Interface mutations in a minibinder directed at Pseudomonas AlgF

The surface that the binder covers on the Pseudomonas alginate biosynthesis protein AlgF is mostly helical, with strand and loop residues along its edge. It mixes arginines and acidic residues with a leucine and several small side chains. The binder is a three-helix protein of 65 residues. All structures and binding outcomes here are predicted from models of the complex, and none is measured.

Target sequence: MDKNNNGSFTANLYVNGLPVVLNQQRLKLKLRDPRITRRVQLEAETGLADKRASRLITLADHEDDKPLLFTFTAQGDSYAITVSLRGIYDQARLVIEPGTHDLLVSTTERSEFFSISKMGVLRATLIDFETGPAYIDLATESNQIPLYKTVINGMSVFKNVDPNLTGHTAFNNKPVIFVMKIIDKLPLSA

Starting binder sequence: SPSSTNTPAERREAFELMRQLRAKLAAEGEDDGDTEEEDRQFVAYLLKHMPFEDLAAVFRKFLAQ

Predicted starting complex, target first:
């Protein structure tokens, strides 16, 4: 089925009630809490100084933390995904890092596109979503592998690697189910 | 830029800085239950992605406080 007349939209994403956010924002928010321990402060400041770790897409620490705004820009039935936030990563593109397969943002790379799967509807588009939150997975176009979640050094990290094929994780890992909350539907244009 | 190519001397210094930080934070009552091996794995992970100069700047700042 050809879905050439697809609309772009903005959305928040959640996993198990936690907002999906940029690690830079998570770490900055942590440092604003006056009651954090010095060990936690050390770890957060170290993570901010790590220019790679700052760019990782991760889960917020708390359910009520501010979610990240994602823009899903349609390209047929797939999407370029960018983030909106204050600072140097505003409008940065979601990409997969070669070698690690980690999901992060880039200010220069524009090569990755994503497809959405919703309750068995592969390559879902805006017309496939009804009112209310949608339960989705996201797959990278480069290899058609959905995103999986793992934990590295106490932090959630998303990867486009099938753990059953690589031996990285235990039996029973499944693709991440995101809860997507559409915020705005963007006008169709040329 | 490529992954950090930290020298063996730089890696040794990073681990030593972490040992000093662990001792300082423990003396301040900040025991979080991490083992020396967990600290070593943390530093080793950071050195895969951070130049020693950036890591050391953060660690030395905390040691000076």
């Amino acid at each position: 089925m050809d879905k050439n007349n697809n609309g772009s939209f903005t959305a928040n994403l959640y996993v198990n009630g936690l907002p999906v956010v940029l690690n830079q924002q998570r770490l900055k928010l942590k440092l604003r809490d006056p009651r954090i321990t010095r060990r936690v402060q050390l770890e957060a400041e170290t993570g901010l100084a790590d220019k790679r770790a700052s760019r990782l897409i991760t889960l917020a620490d708390h359910e009520d933390d501010k979610p990240l705004l994602f823009t899903f820009t349609a390209q047929g039935d797939s999407y370029a995904i960018t983030v909106s936030l204050r600072g140097i990563y505003d409008q940065a593109r979601l990409v997969i890092e070669p070698g690690t397969h980690d999901l992060l943002v880039s200010t220069t790379e524009r090569s990755e596109f994503f497809s959405i799967s919703k309750m068995g509807v592969l390559r879902a588009t805006l017309i496939d979503f009804e009112t209310g939150p949608a339960y989705i997975d996201l797959a990278t176009e480069s290899n058609q592998i959905p995103l999986y979640k793992t934990v590295i050094n106490g932090m959630s990290v998303f990867k486009n690697v099938d753990p059953n094929l690589t031996g990285h994780t235990a039996f029973n890992n499944k693709p991440v189910i995101f809860v997507m909350k559409i915020i705005d539907k963007l006008p169709l244009s040329a | 830029s490529p992954s950090s190519t930290n020298t063996p001397a730089e890696r040794r210094e990073a681990f030593e800085l972490m040992r000093q930080l662990r001792a300082k934070l423990a003396a301040e009552g900040e025991d979080d239950g991490d083992t020396e091996e967990e600290d070593r794995q943390f530093v080793a992970y950071l050195l895969k992605h951070m130049p020693f100069e950036d890591l050391a700047a953060v660690f030395r700042k905390f040691l000076a406080q």

Each round applies two mutations to the baseline, meaning the best design so far, which is initially the starting binder. Mutated residues always belong to the binder.

Bearing Leu25Asn and Phe62Lys in round 1, the binder is predicted to bind AlgF far less strongly. In the baseline, Leu25 of helix 1 rests against target Arg38 and Arg39. Phe62 of helix 3 lies against target Gln41, Leu42 and Glu45 and makes a backbone hydrogen bond to Arg38. The variant has no reliable binding mode, plausibly because polar groups replace two nonpolar contacts.

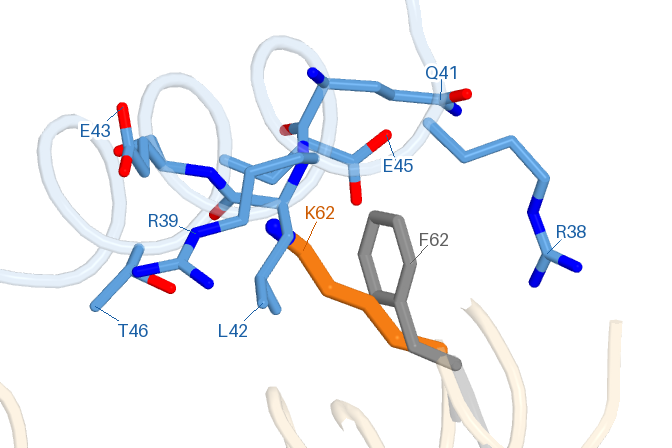
Phe62Lys, overlaid on the baseline pose near target Arg38, Gln41, Leu42 and Glu45, with the old side chain gray, the new one orange and target residues blue. In every panel, a dashed line is a polar contact in that particular model; the description keeps to bonds found in a majority of the models.

In round 2, modeling suggests that upon Lys24Glu and Phe62Thr the binder loses much of its affinity. Glutamate should relieve the repulsion between binder Lys24 and target Arg38, yet the variant cannot be placed with confidence. Any such benefit seems outweighed by trading the aromatic ring for a small threonine.

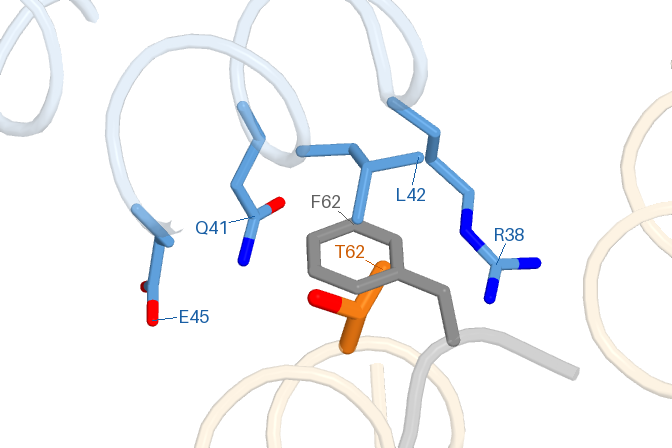
Phe62Thr beside target Arg38, Gln41, Leu42 and Glu45.

In round 3, Asp32Glu with Tyr45Phe weakens predicted binding. Loop residue Asp32 forms a salt bridge with target Arg39, whereas the longer glutamate only grazes target Thr37. Phe45 keeps the tyrosine's contacts with target Ile152 and Asn153, so the lost bridge is the likelier cause. Conserving a charge need not conserve its geometry.

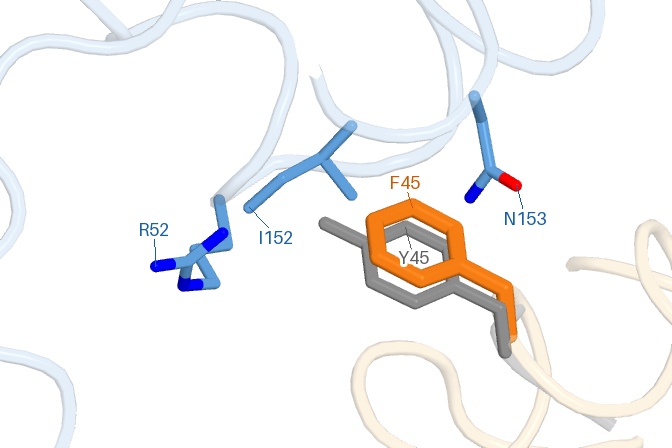
Tyr45Phe beside target Arg52, Ile152 and Asn153.

With Leu25Ala and Met50Thr in round 4, the binder is expected to bind much less strongly. Met50, in the loop after helix 2, lies across target Thr46, Ala49 and Asp50. No dependable complex emerges, and both shorter side chains may fall short of the target helix.

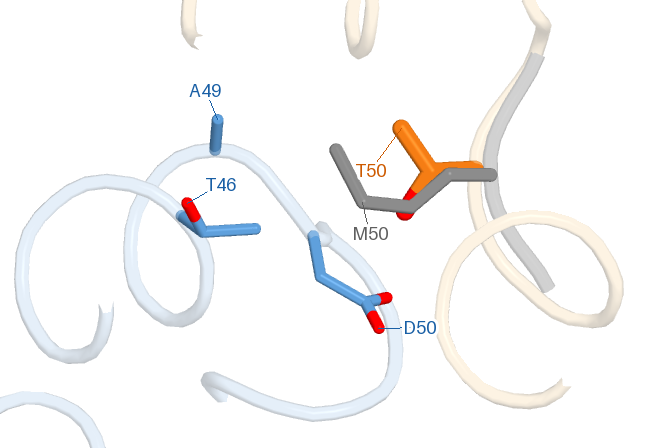
Met50Thr, overlaid on the baseline pose near target Thr46, Ala49 and Asp50.

Modeling of round 5 suggests that upon Asp34Trp and Val58Gln the binder loses affinity. Asp34 pairs with target Arg39 but sits near the like-charged Glu43; tryptophan lies against both, without a salt bridge. Val58 touches target Glu45 and Thr46, while glutamine shifts to Thr46 and Ala49. Either the bulky loop residue or the polar amide could be responsible.

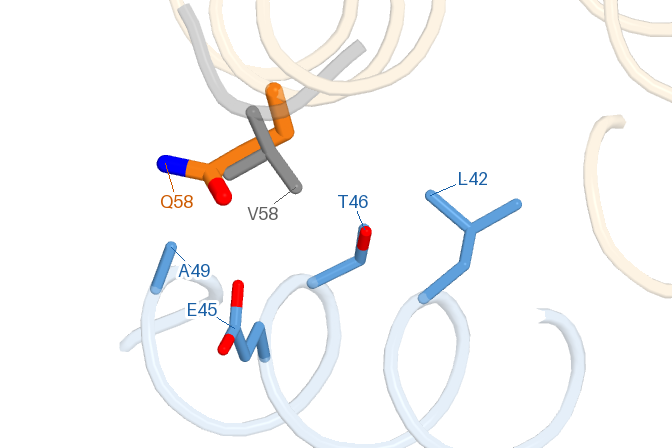
Val58Gln beside target Leu42, Glu45, Thr46 and Ala49.

In round 6, Met50Lys with Phe62Val greatly weakens predicted binding, leaving the binder's position uncertain. Lysine brings a charge to the methionine's site by target Ala49, and valine probably cannot cover target Leu42 as the ring does.

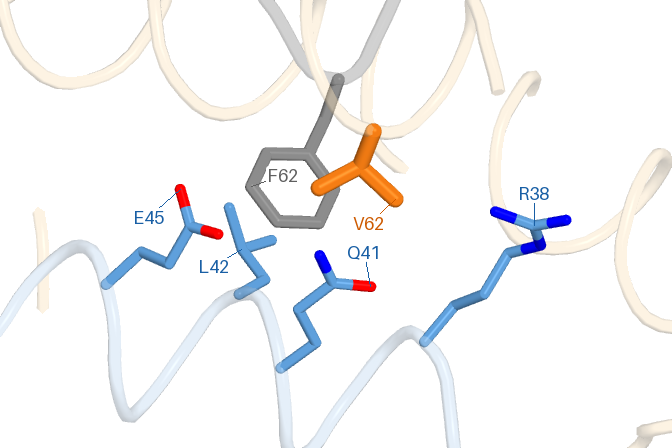
Phe62Val beside target Arg38, Gln41, Leu42 and Glu45.

Carrying Leu25Asp and Met50Thr in round 7, the binder is predicted to bind far more weakly, with no well-defined complex. Aspartate might seem a good partner for target Arg38 and Arg39, but arginine also has a nonpolar stem that leucine may suit better. The accompanying loss of methionine prevents a firm assignment.

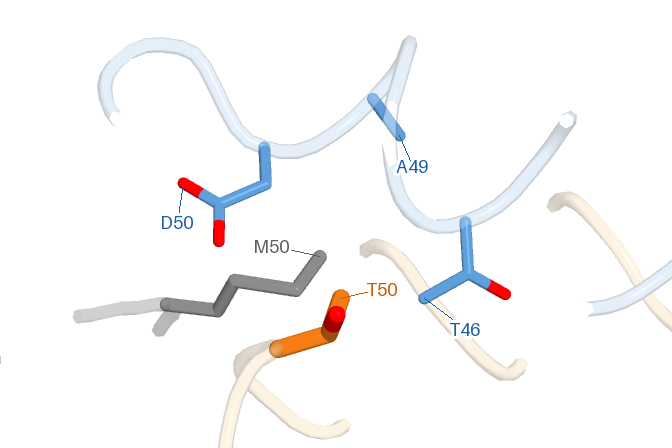
Met50Thr beside target Thr46, Ala49 and Asp50.

In round 8, modeling indicates that Leu25Val and Asp39Ser cost the binder affinity. Binder Asp39, on helix 2, forms a salt bridge with target Arg39, which Leu25 also touches. The new contacts cannot be read reliably, but a missing charge and a shorter side chain could both loosen the hold on this arginine.

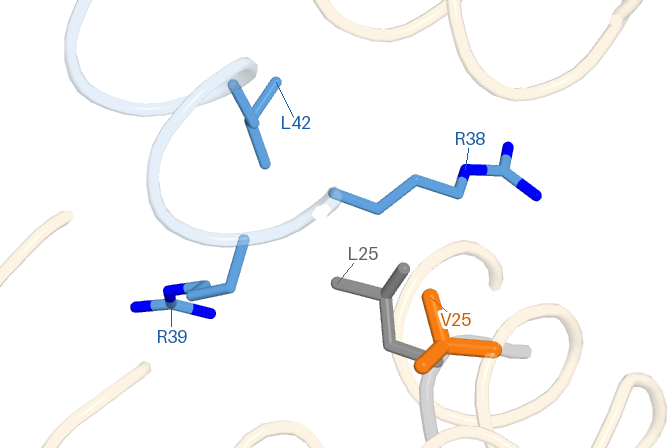
Leu25Val beside target Arg38, Arg39 and Leu42.

In round 9, Ala14Met with His49Phe sharply weakens predicted binding and yields no trustworthy placement. His49 leans on target Arg52, while Ala14 has no consistent target contact. These contacts do not explain the loss, although a larger residue at position 14 might disturb the binder's own fold.

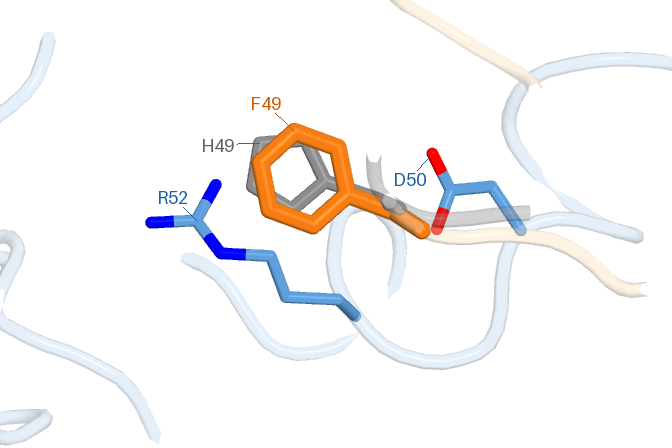
His49Phe beside target Asp50 and Arg52.

Bearing Asp34Ser and Met50Arg in round 10, the binder is expected to bind far less strongly. Serine cannot keep the salt bridge to target Arg39. Arginine could in principle pair with target Asp50, but no stable arrangement is predicted, perhaps because its charge suits neighboring Thr46 and Ala49 poorly.

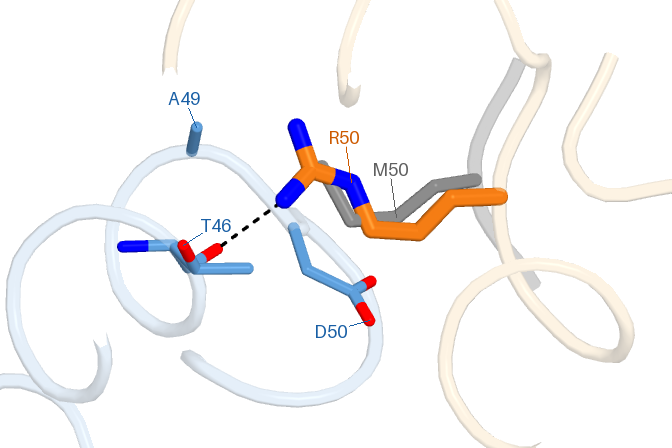
Met50Arg beside target Thr46, Ala49 and Asp50.

Modeling of round 11 suggests a large loss of affinity upon Tyr45Glu and Phe62Asp. Acids replace the rings that meet target Ile152 and Leu42, respectively, and the binding mode is unresolved. Besides offering less nonpolar surface, Asp62 may be repelled by target Glu45.

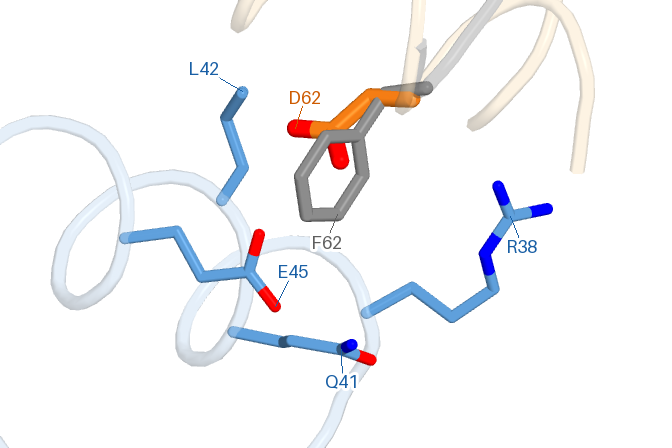
Phe62Asp, overlaid on the baseline pose near target Arg38, Gln41, Leu42 and Glu45.

In round 12, Met50Leu with Phe62Asn severely weakens predicted binding, again without a credible complex. Leucine stays nonpolar, but its branched shape may fit near target Ala49 less well than methionine, and asparagine offers target Leu42 little cover. The starting binder remains the baseline.

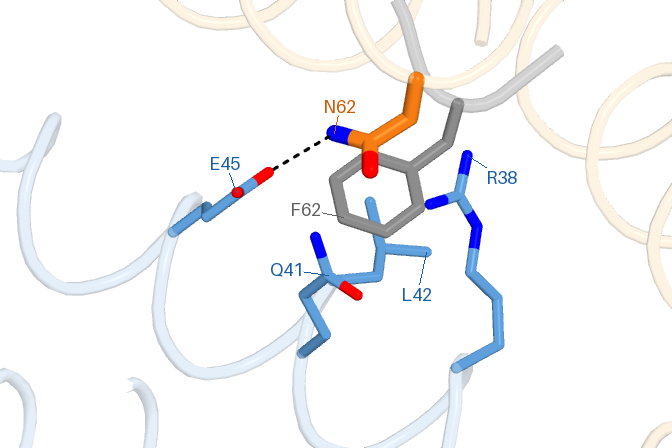
Phe62Asn beside target Arg38, Gln41, Leu42 and Glu45.

With Asp34Val and His49Phe in round 13, the binder is predicted to bind far more strongly. Val34 rests on target Arg39, giving up the salt bridge but also the repulsion from target Glu43. Phe49 keeps the contact with target Arg52 and reaches Thr100, while binder Tyr45 loses contact with target Asn153. Reduced repulsion and wider nonpolar contact could both contribute. Since His49Phe also appears in round 9, its partner mutation evidently matters. Both mutations enter the baseline.

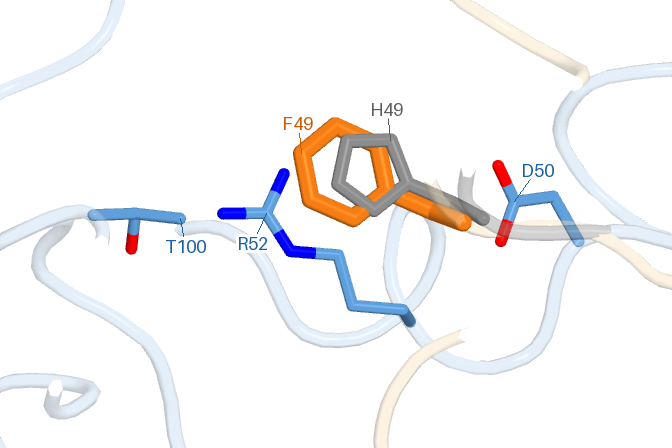
His49Phe beside target Asp50, Arg52 and Thr100.

In round 14, modeling suggests that upon Leu21Ile and Leu46Phe the binder gains affinity. Ile21 meets target Leu42 as leucine does. Where Leu46 touches only target Thr46, Phe46 extends over Gly47 and Asp50 too, and a flat ring plausibly suits the backbone that glycine leaves exposed. Binder Phe62 adds packing against target Arg38, whereas binder Met50 and Val58 leave target Thr46 and binder Lys61 loses its salt bridge to target Glu45. Neither mutation is tested alone, and both are carried forward.

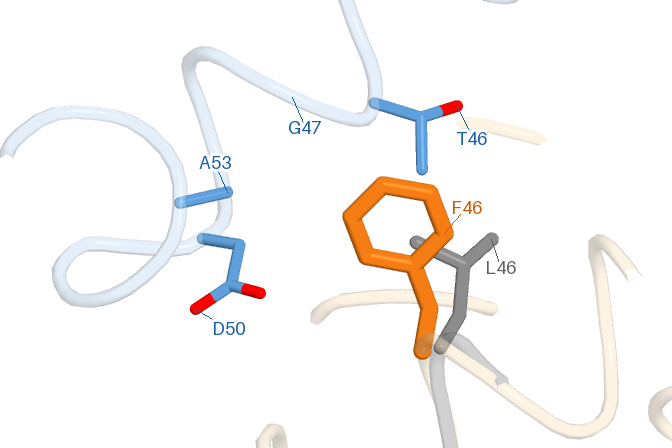
Leu46Phe beside target Thr46, Gly47, Asp50 and Ala53.

In round 15, Asp39Glu with Gln41His has essentially no effect on predicted binding. Glu39 preserves the salt bridge with target Arg39 and also lies against it, while binder position 41 only brushes target Asn153 before and after. Position 39 thus appears to accept either acid. The baseline is unchanged.

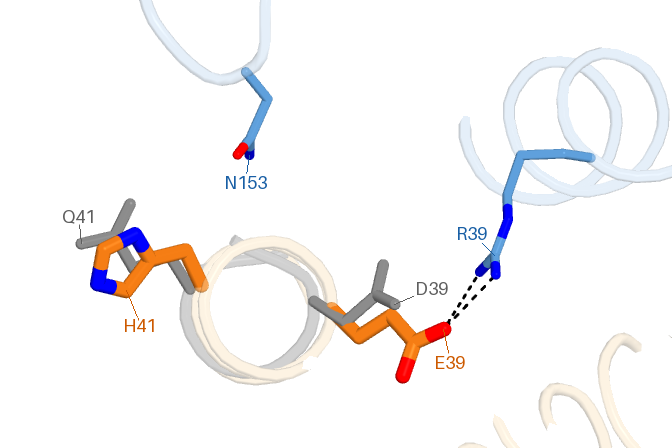
Asp39Glu and Gln41His beside target Arg39 and Asn153.

Carrying Arg22Asn and Phe62Asn in round 16, the binder is expected to bind less strongly. Asn22 removes a positive charge near target Arg39 and scarcely contacts it. Asn62 keeps the backbone hydrogen bond to target Arg38 and still touches Leu42, but lacks the ring's packing against Arg38. Binder Asp32 also loses its salt bridge to target Arg39, and these losses may outweigh the relieved repulsion.

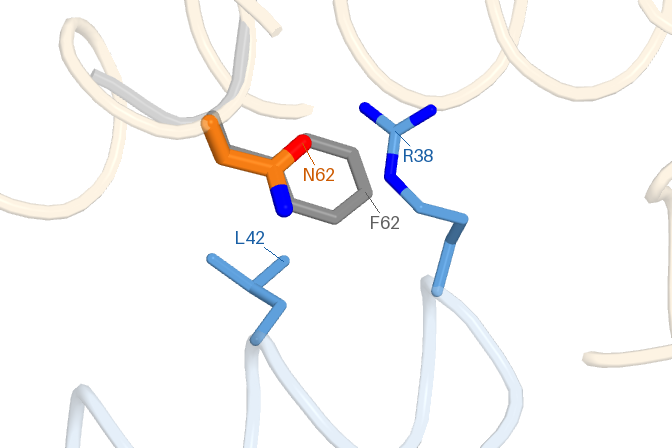
Phe62Asn beside target Arg38 and Leu42.

Modeling of round 17 indicates that upon Phe42Val and Phe62Asp the binder loses a great deal of affinity. In the baseline, Phe42 spans target Glu43, Thr46 and Asn153, linking the helix to a neighboring loop. The variant finds no convincing position, consistent with losing two aromatic contacts at once.

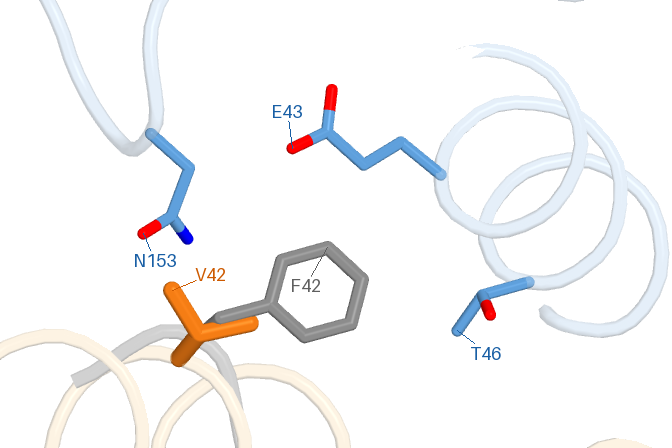
Phe42Val, overlaid on the baseline pose near target Glu43, Thr46 and Asn153.

In round 18, Phe46Trp with Gln65Ser weakens predicted binding. Trp46 keeps the phenylalanine's contacts and adds target Ala53, and Ser65 hydrogen bonds to target Arg38, which Gln65 only skims. Elsewhere, binder Tyr45 loses its hydrogen bond to target Arg52, Phe49 leaves target Thr100, and Leu25 leaves target Arg39. The larger ring may gain local contact by displacing the rest of the interface.

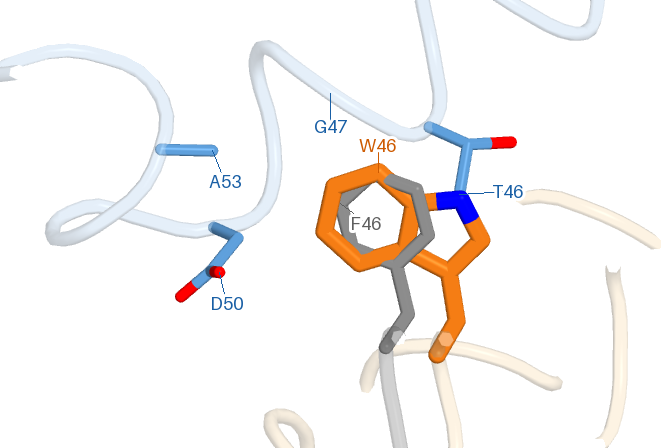
Phe46Trp beside target Thr46, Gly47, Asp50 and Ala53.

The best design overall is that of round 14, which carries Leu21Ile, Asp34Val, Leu46Phe and His49Phe. It is predicted to bind far more strongly than the starting binder, and its interface is modeled with confidence.

Final binder sequence: SPSSTNTPAERREAFELMRQIRAKLAAEGEDDGVTEEEDRQFVAYFLKFMPFEDLAAVFRKFLAQ

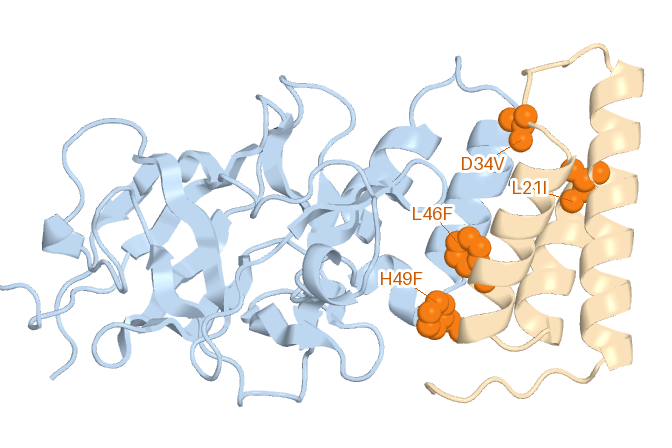
The whole final complex, with AlgF pale blue, the binder pale orange and side chains that differ from the start as orange spheres.

The predictions favor a binder that covers the AlgF helix with aromatic and other nonpolar side chains. On helix 2, Phe42 meets target Glu43 and Thr46, Phe46 covers target Gly47, Phe49 reaches target Arg52 and Thr100, and Tyr45 engages target Arg52 and Ile152. Binder Ile21, Phe59 and Phe62 gather around target Leu42, while binder Met50 covers target Ala49. Around target Arg38 and Arg39, the favored arrangement combines acids at binder positions 28, 32 and 39 with aliphatic residues at 25 and 34, the latter avoiding a negative charge beside target Glu43.

The predictions disfavor small or polar replacements for binder Leu25 and Phe62, and every variant that replaces Met50 fares much worse. They also suggest caution over lengthening Asp32, shrinking Phe42, or enlarging Ala14 or Phe46. Because all mutations come in pairs, these preferences are inferences, best supported where several different variants agree.